Engineer: The target is a helix-turn-helix protein from Eggerthellaceae: MREMTPTALSKYREARGMNRSDLARATGMQAGTIAWIETGRFVPYPSQLQKIADALDVDDPESLLAEIHEMQATS

The starting antibody Fv, numbered sequentially along each chain, is: VH: QVQLVQSGAEVKKPGASVKVSCKGSGYTFDIYIIHWVRQAPGQRLEWIGEIMPYFGDTKYNQKFKGRVTLTVDISASTAYMELSSLRSEDTAVYYCARRDGNPNLEIWGQGTLVTVSS VL: DVVMTQSPLSLPVTPGEPASISCRSSQSLIVSSGRNALNWYLQKPGQSPQLLIYGASNRFSGVPDRFSGSGSGTDFTLKISRVEAEDVGVYYCMQHYDLPLTFGQGTKVEIK

The two are predicted to dock like this:
């Protein structure tokens, strides 16, 4: 089970110039919920994931949940 | 030995409020979502809502809109469910349950019977 | 809300015989990855519910392999290959595709 592993959502959100509050507002979610999706602590319900994908203009919602592994030095 | 231990049974009159506690042990409380589910006698399980302890973010079943409040006290590793304006149809066993990242309700409390009677 | 419908609602079985429980959802539970947002729970007499199957077909840790789940979309089945006395209780399917989370009516499995 994925735990404490960041998801690609942060990359997609930042690429659109949105902070977590912007995305939360666009999807009817709370910013803390967005944060937990990005850190891998919360797998969004499929209906929520679709709303996020729509807000970010992403064709494949599952792409948002792809695991990312940051280097110790965030380069 | 992850556990959720709930407060004891309650008897309430219509119009009153009840606050059920759910204490977690054996794990890092603030990083797991707590769900609340109830079961009226002879009825199916019914989802009440969920809370993300660290941020306090909540989602509620609209059936309970305005009557349910979920909170946490992280320092006490305890989640709370408060239900107000009680009616006789709120008589049920109330459960808390923990999930991991997915909505697999893996760990359940023992249940708290709330009886609402005149 | 997504409506979950189970059948049968009562299932008396002879020990050692198979049992099969159906669950139908009012909408497809397939997520974009091809998985299904469906779990099965057992509530033994006097106990809290316990997770048996997640993702329609995956046994949770410690669940005996006589339990199996199958199905996709709107139609799901839980099977017990050889019912044992400790398997009595009420079985619930639950969808987690959309909020609110919703459960089936339950199927009461009893030894006859």
């Amino acid at each position: 089970m994925r735990e404490m592993t960041p998801t690609a959502l942060s990359k997609y959100r930042e690429a659109r110039g949105m902070n977590r509050s912007d995305l939360a507002r666009a999807t009817g979610m709370q910013a803390g919920t967005i944060a937990w999706i990005e850190t891998g602590r919360f797998v969004p319900y499929p209906s929520q994931l679709q709303k996020i994908a729509d807000a970010l203009d992403v064709d494949d919602p599952e792409s948002l949940l792809a695991e990312i592994h940051e280097m110790q030095a965030t380069s | 030995q992850v556990q959720l231990v709930q407060s004891g049974a309650e008897v309430k009159k219509p119009g009153a409020s009840v606050k059920v506690s759910c204490k977690g042990s054996g794990y890092t409380f603030d990083i797991y979502i707590i769900h609340w589910v109830r079961q009226a006698p002879g009825q199916r399980l019914e989802w009440i809502g969920e809370i993300m302890p660290y941020f306090g973010d909540t989602k509620y079943n609209q059936k309970f809109k305005g009557r349910v409040t979920l909170t946490v006290d992280i320092s006490a590793s305890t989640a709370y469910m408060e239900l107000s304006s009680l009616r006789s149809e709120d008589t049920a066993v109330y459960y808390c349950a923990r999930r991991d990242g997915n909505p697999n309700l893996e760990i359940w409390g023992q249940g708290t019977l709330v009886t609402v009677s005149s | 809300d997504v409506v979950m419908t189970q059948s049968p609602l009562s299932l008396p079985v002879t020990p050692g015989e198979p049992a099969s429980i159906s669950c139908r959802s009012s909408q497809s539970l397939i997520v974009s990855s091809g998985r299904n947002a469906l779990n099965w729970y057992l509530q033994k007499p006097g106990q809290s519910p316990q997770l048996l199957i997640y993702g329609a077909s995956n046994r949770f840790s410690g669940v005996p392999d006589r339990f199996s789940g199958s199905g996709s979309g709107t139609d799901f089945t839980l099977k017990i290959s050889r019912v044992e006395a400790e398997d009595v209780g009420v079985y619930y399917c639950m969808q987690h595709y959309d909020l609110p989370l919703t459960f089936g009516q339950g199927t009461k499995v009893e030894i006859k």

Every structure and binding outcome here is computed rather than measured.

Are VH D57Q and VH D100I together a predicted gain, loss, or wash?

Analyst: A large predicted loss. In CDR-H2, VH D57 hydrogen-bonds to target T33 and the backbone of G32 and T33, while VH D100 in CDR-H3 touches target M1. The variant cannot be placed reliably, so its contacts cannot say which mutation hurts.

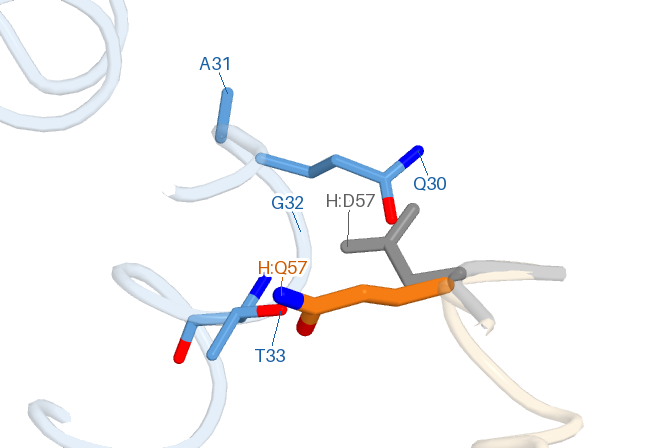
VH D57Q is overlaid on the earlier pose near target Q30, G32 and T33, with the old side chain gray, the new one orange and target residues blue. Only one of the repeated predictions is pictured each time, with dashes for its possible hydrogen bonds; the text counts only contacts that most of the models share.

Engineer: Does VH I31Y with VL Y97L retain, exceed, or fall short of the running best's predicted binding?

Analyst: It falls short. VH I31 in CDR-H1 rests against target R41, and VL Y97 in CDR-L3 meets target P46 and S47. No dependable pose emerges for the variant, leaving the cause open.

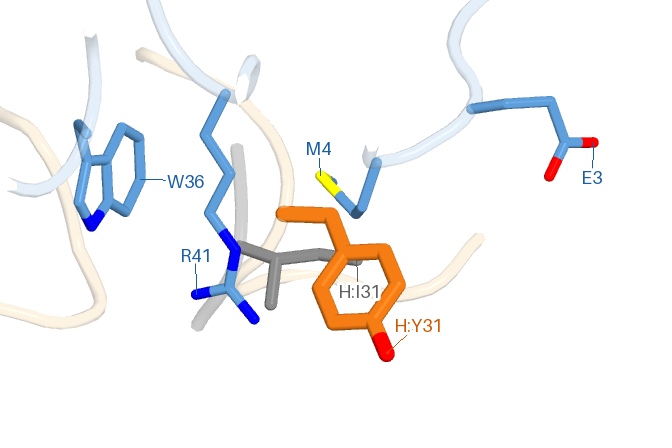
VH I31Y is shown with target M4, W36 and R41.

Engineer: Does VH G101R compromise modelled binding?

Analyst: No, it's a large improvement and becomes the running best. The glycine in CDR-H3 offers only a backbone hydrogen bond to target V43. Arginine keeps that, lies against target R41 and V43, and bonds to the G40 backbone. Having a side chain to cover this loop probably helps. Elsewhere, VH K59 gains a bond to the target G28 backbone, while VL R35 loses its salt bridge to target E62.

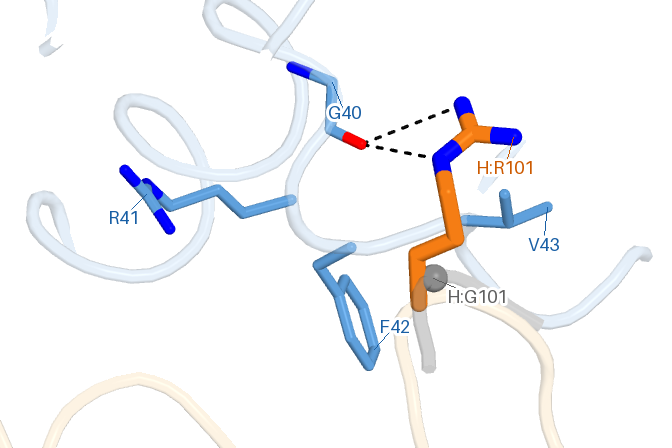
VH G101R is shown beside target G40 through V43.

Engineer: Is the variant with VH I31L and VH M52L predicted to bind more tightly?

Analyst: Yes, and both mutations carry forward. VH L31 still touches target R41, and VH L52 in CDR-H2 meets target T33, W36 and F42, as methionine does. The VL R35 salt bridge returns. Leucine may fit that largely aromatic patch better, but the unchanged partners explain little, and neither mutation can take sole credit.

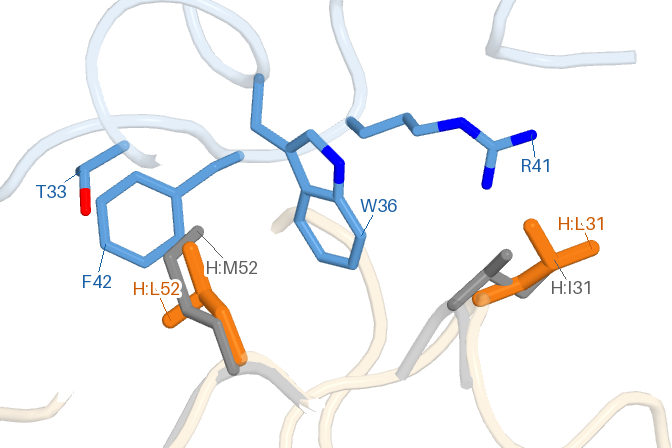
VH M52L and VH I31L appear with target T33, W36, R41 and F42.

Engineer: Do VH L31E and VL Y97W weaken or strengthen predicted binding?

Analyst: They strengthen it, and both join the running best. VH E31 trades target R41 for M1 and R2, forming hydrogen bonds and a salt bridge with R2. VL W97 keeps tyrosine's contacts with target P46 and S47 and adds packing against S47. VH Y32, E50 and Y54 also gain contacts, although the VL R35 bridge goes. Charge pairing and the broader ring could both contribute.

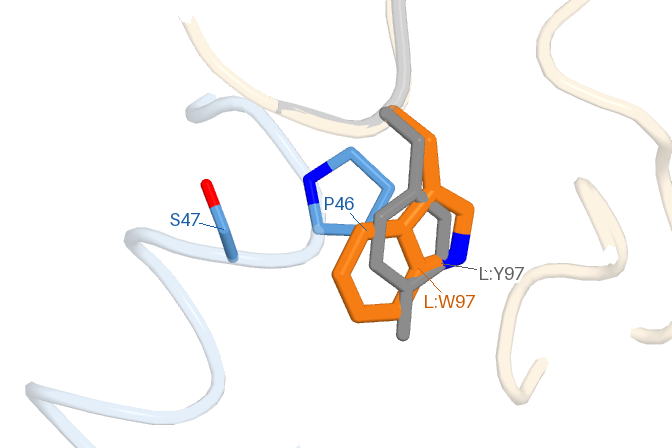
VL Y97W is shown beside target P46 and S47.

Engineer: Quick check on VH E31W: gain, loss, or wash?

Analyst: A large predicted loss. Tryptophan lies against target R2, M4 and R41 but gives up the salt bridge and hydrogen bonds to R2. Bulk apparently cannot replace those polar interactions.

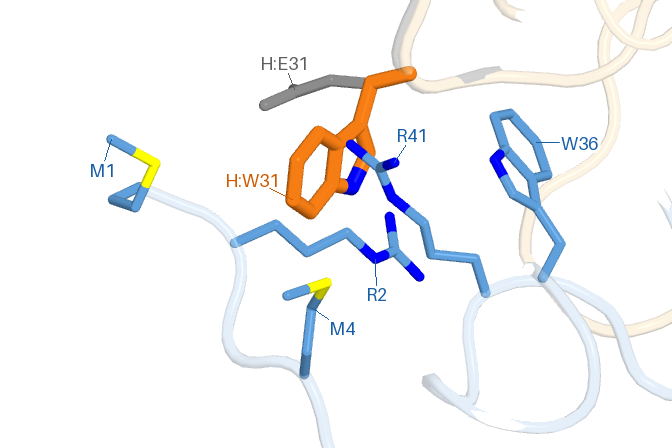
VH E31W appears with target M1, R2, M4 and R41.

Engineer: Does VH D30R with VH R99N match, exceed, or trail the running best?

Analyst: It is predicted to trail far behind. VH position 30 only grazes the target with either residue. VH R99 in CDR-H3, however, rests on target F42 and hydrogen-bonds to Y45 and the V43 backbone, whereas the shorter asparagine holds no lasting contact. That is the likelier cause, though VH E31, next to the other mutation, also loses contacts with target M1 and R2.

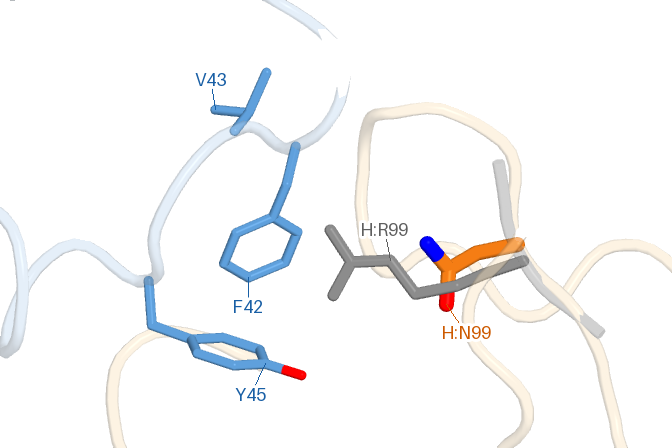
VH R99N is shown with target F42, V43 and Y45.

Engineer: Do VH R101G and VL H96F compromise predicted binding?

Analyst: Yes, severely. Glycine keeps the backbone bond to target V43 but loses the packing against M4, R41 and V43 and the bond to G40. VL F96 in CDR-L3 touches target Y45, as histidine does. Given the earlier gain from VH G101R alone, the missing side chain probably explains much of this.

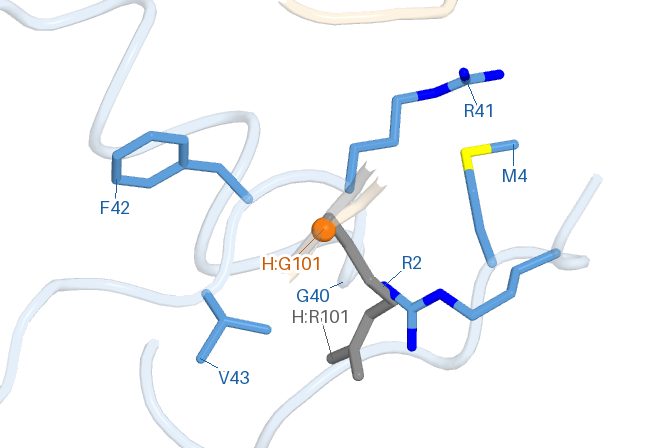
VH R101G appears with target M4, G40, R41 and V43.

Engineer: Is tighter binding expected from VH E31D with VH R101K?

Analyst: No, it is expected to be weaker. Both charges are preserved, but aspartate pairs with target R41 instead of R2, perhaps because it is shorter. Lysine keeps target R41 and V43 while losing M4 and G40. Their separate costs are unknown.

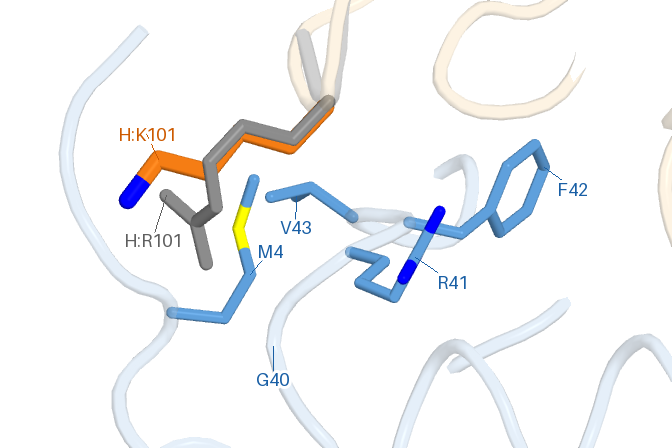
VH R101K is shown near target M4, G40, R41 and V43.

Engineer: Does VH R101V weaken or strengthen modelled binding?

Analyst: Neither; it's about steady, and arginine stays. Valine loses target M4 and the G40 bond but sits against R41, F42 and V43, with the backbone bond intact. This suggests that packing on the loop matters more here than positive charge.

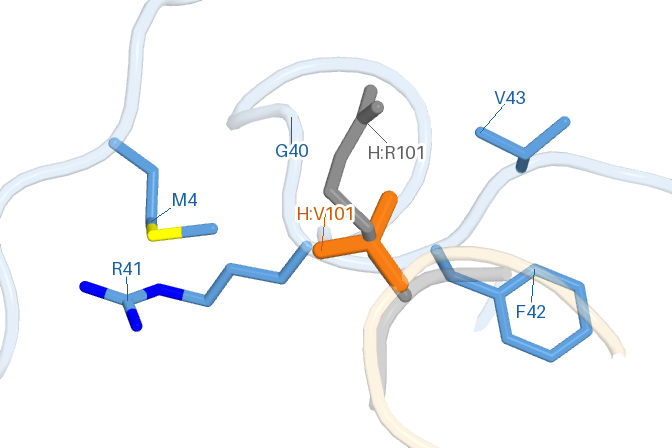
VH R101V appears beside target R41, F42 and V43.

Engineer: What about VH R101L with VL W97L: gain, loss, or wash?

Analyst: A large computed loss. VH L101 packs only against target R41, though its backbone bond to V43 survives. VL L97 keeps target P46 but loses packing and some hydrogen bonding at S47. The salt bridge from VH E31 to target R2 also disappears. Either leucine, or both, could be responsible.

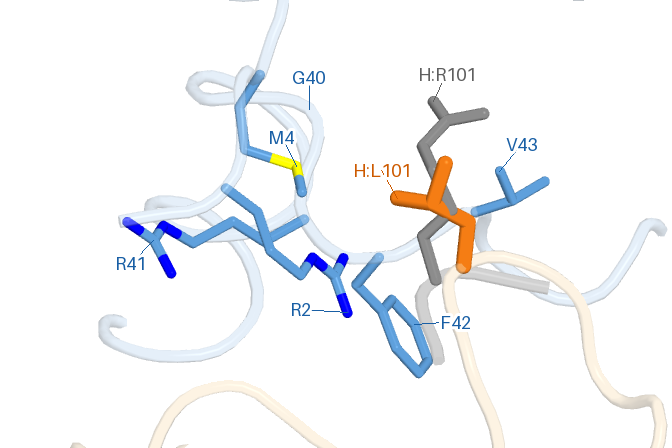
VH R101L is shown with target R2, M4, R41 and V43.

Engineer: Does VH R101Q with VL S32H retain, exceed, or fall short of the running best's predicted binding?

Analyst: It roughly retains it, and neither mutation is kept. Glutamine preserves arginine's packing against target M4, R41 and V43 without the G40 bond, again suggesting the charge is dispensable. In CDR-L1, VL H32 gives up serine's hydrogen bond to target E62 and rests against P61 and E62.

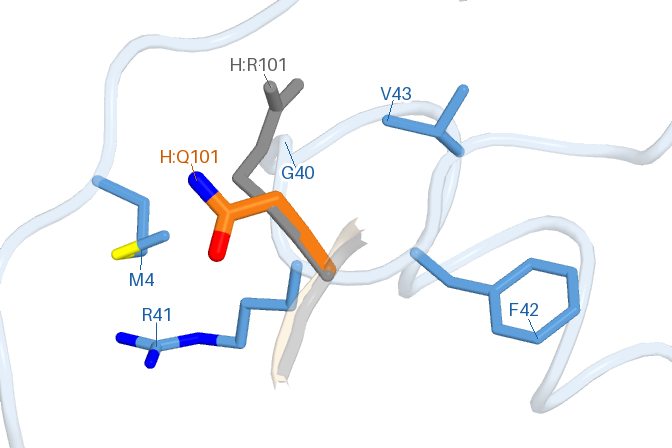
VH R101Q appears near target M4, G40, R41 and V43.

Engineer: Does VH E31I compromise computed binding?

Analyst: Yes, greatly. Isoleucine loses target M1 and R2 and merely brushes W36, while VH Y32, E50 and L52 also shed contacts. As a lone mutation, it shows that glutamate matters in this design, probably by holding the target's N-terminus through R2.

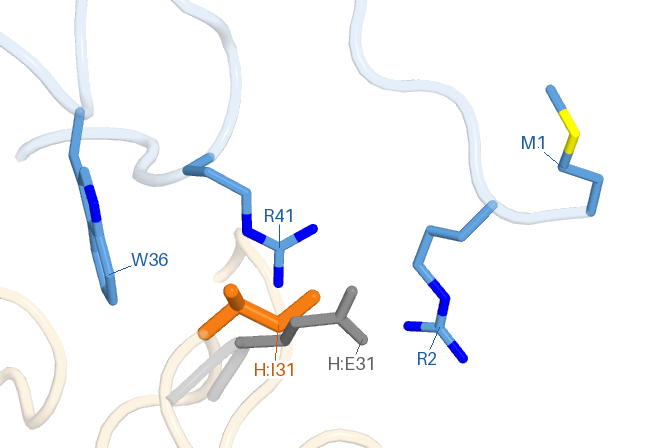
VH E31I is shown with target M1, R2, W36 and R41.

Engineer: Is the variant with VH E50K and VH P103Q predicted to bind more tightly?

Analyst: No, far more weakly. VH E50 in CDR-H2 and VH P103 in CDR-H3 both lie against target Y45, and the glutamate hydrogen-bonds to it. Reversing a charge and removing a rigid proline could disturb that site, but without a trustworthy pose this is conjecture.

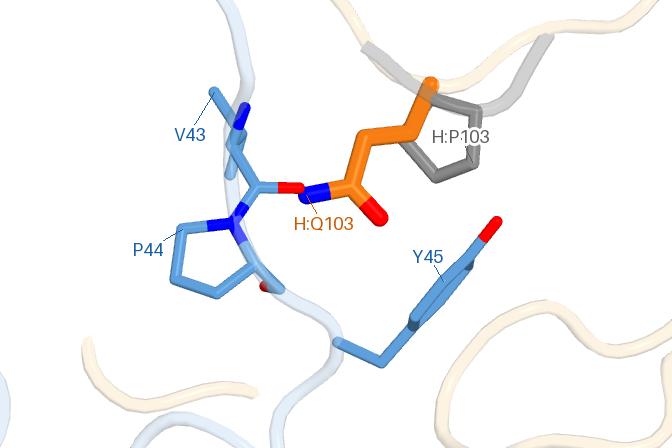
VH P103Q is overlaid on the earlier pose beside target V43, P44 and Y45.

Engineer: Do VH D57N and VL L99Y weaken or strengthen predicted binding?

Analyst: They weaken it. Asparagine keeps target Q30 and a hydrogen bond to T33 but loses the bonds to the G32 and T33 backbone. A carboxylate probably suits the backbone amides at the start of that helix better. VH F55 and K59 lose contacts too. VL Y99 in CDR-L3 keeps target Y45 and adds Q48, but its effect cannot be separated out.

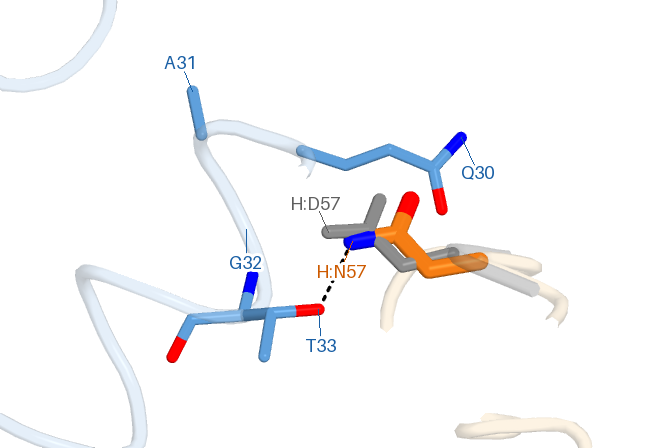
VH D57N appears with target Q30 through T33.

Engineer: Which design comes out best overall?

Analyst: The one carrying VH I31E, M52L and G101R with VL Y97W, predicted to bind far better than the start: VH: QVQLVQSGAEVKKPGASVKVSCKGSGYTFDEYIIHWVRQAPGQRLEWIGEILPYFGDTKYNQKFKGRVTLTVDISASTAYMELSSLRSEDTAVYYCARRDRNPNLEIWGQGTLVTVSS VL: DVVMTQSPLSLPVTPGEPASISCRSSQSLIVSSGRNALNWYLQKPGQSPQLLIYGASNRFSGVPDRFSGSGSGTDFTLKISRVEAEDVGVYYCMQHWDLPLTFGQGTKVEIK

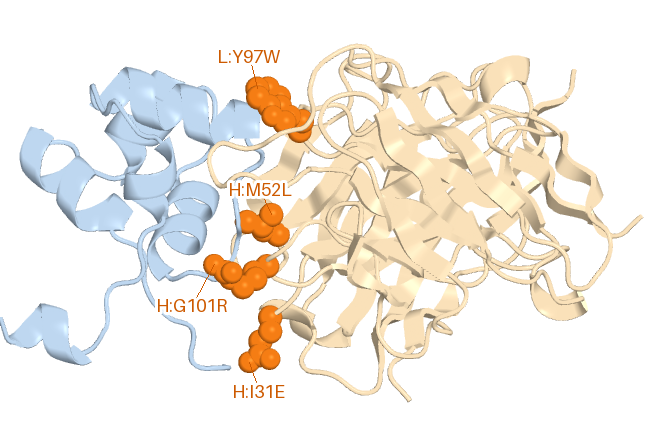
The final complex shows the target in pale blue and the binder in pale orange, with side chains that differ from the start as orange spheres.

Engineer: What does this target want from a binder?

Analyst: The predictions most clearly favor glutamate at VH 31, paired with target R2, and a side chain at VH 101 that covers target R41 and V43. Arginine, valine and apparently glutamine all serve there.

Paired mutations give less certain support to leucine at VH 52 against target W36 and F42, tryptophan at VL 97 over target P46 and S47, and aspartate at VH 57 for the target's G32 and T33 backbone. They also favor keeping VH E50, R99 and P103 around target Y45.

The predictions argue against isoleucine or tryptophan at VH 31 and glycine at VH 101. Even mutations that preserve charge deserve caution, since a shorter side chain can end up with a different partner.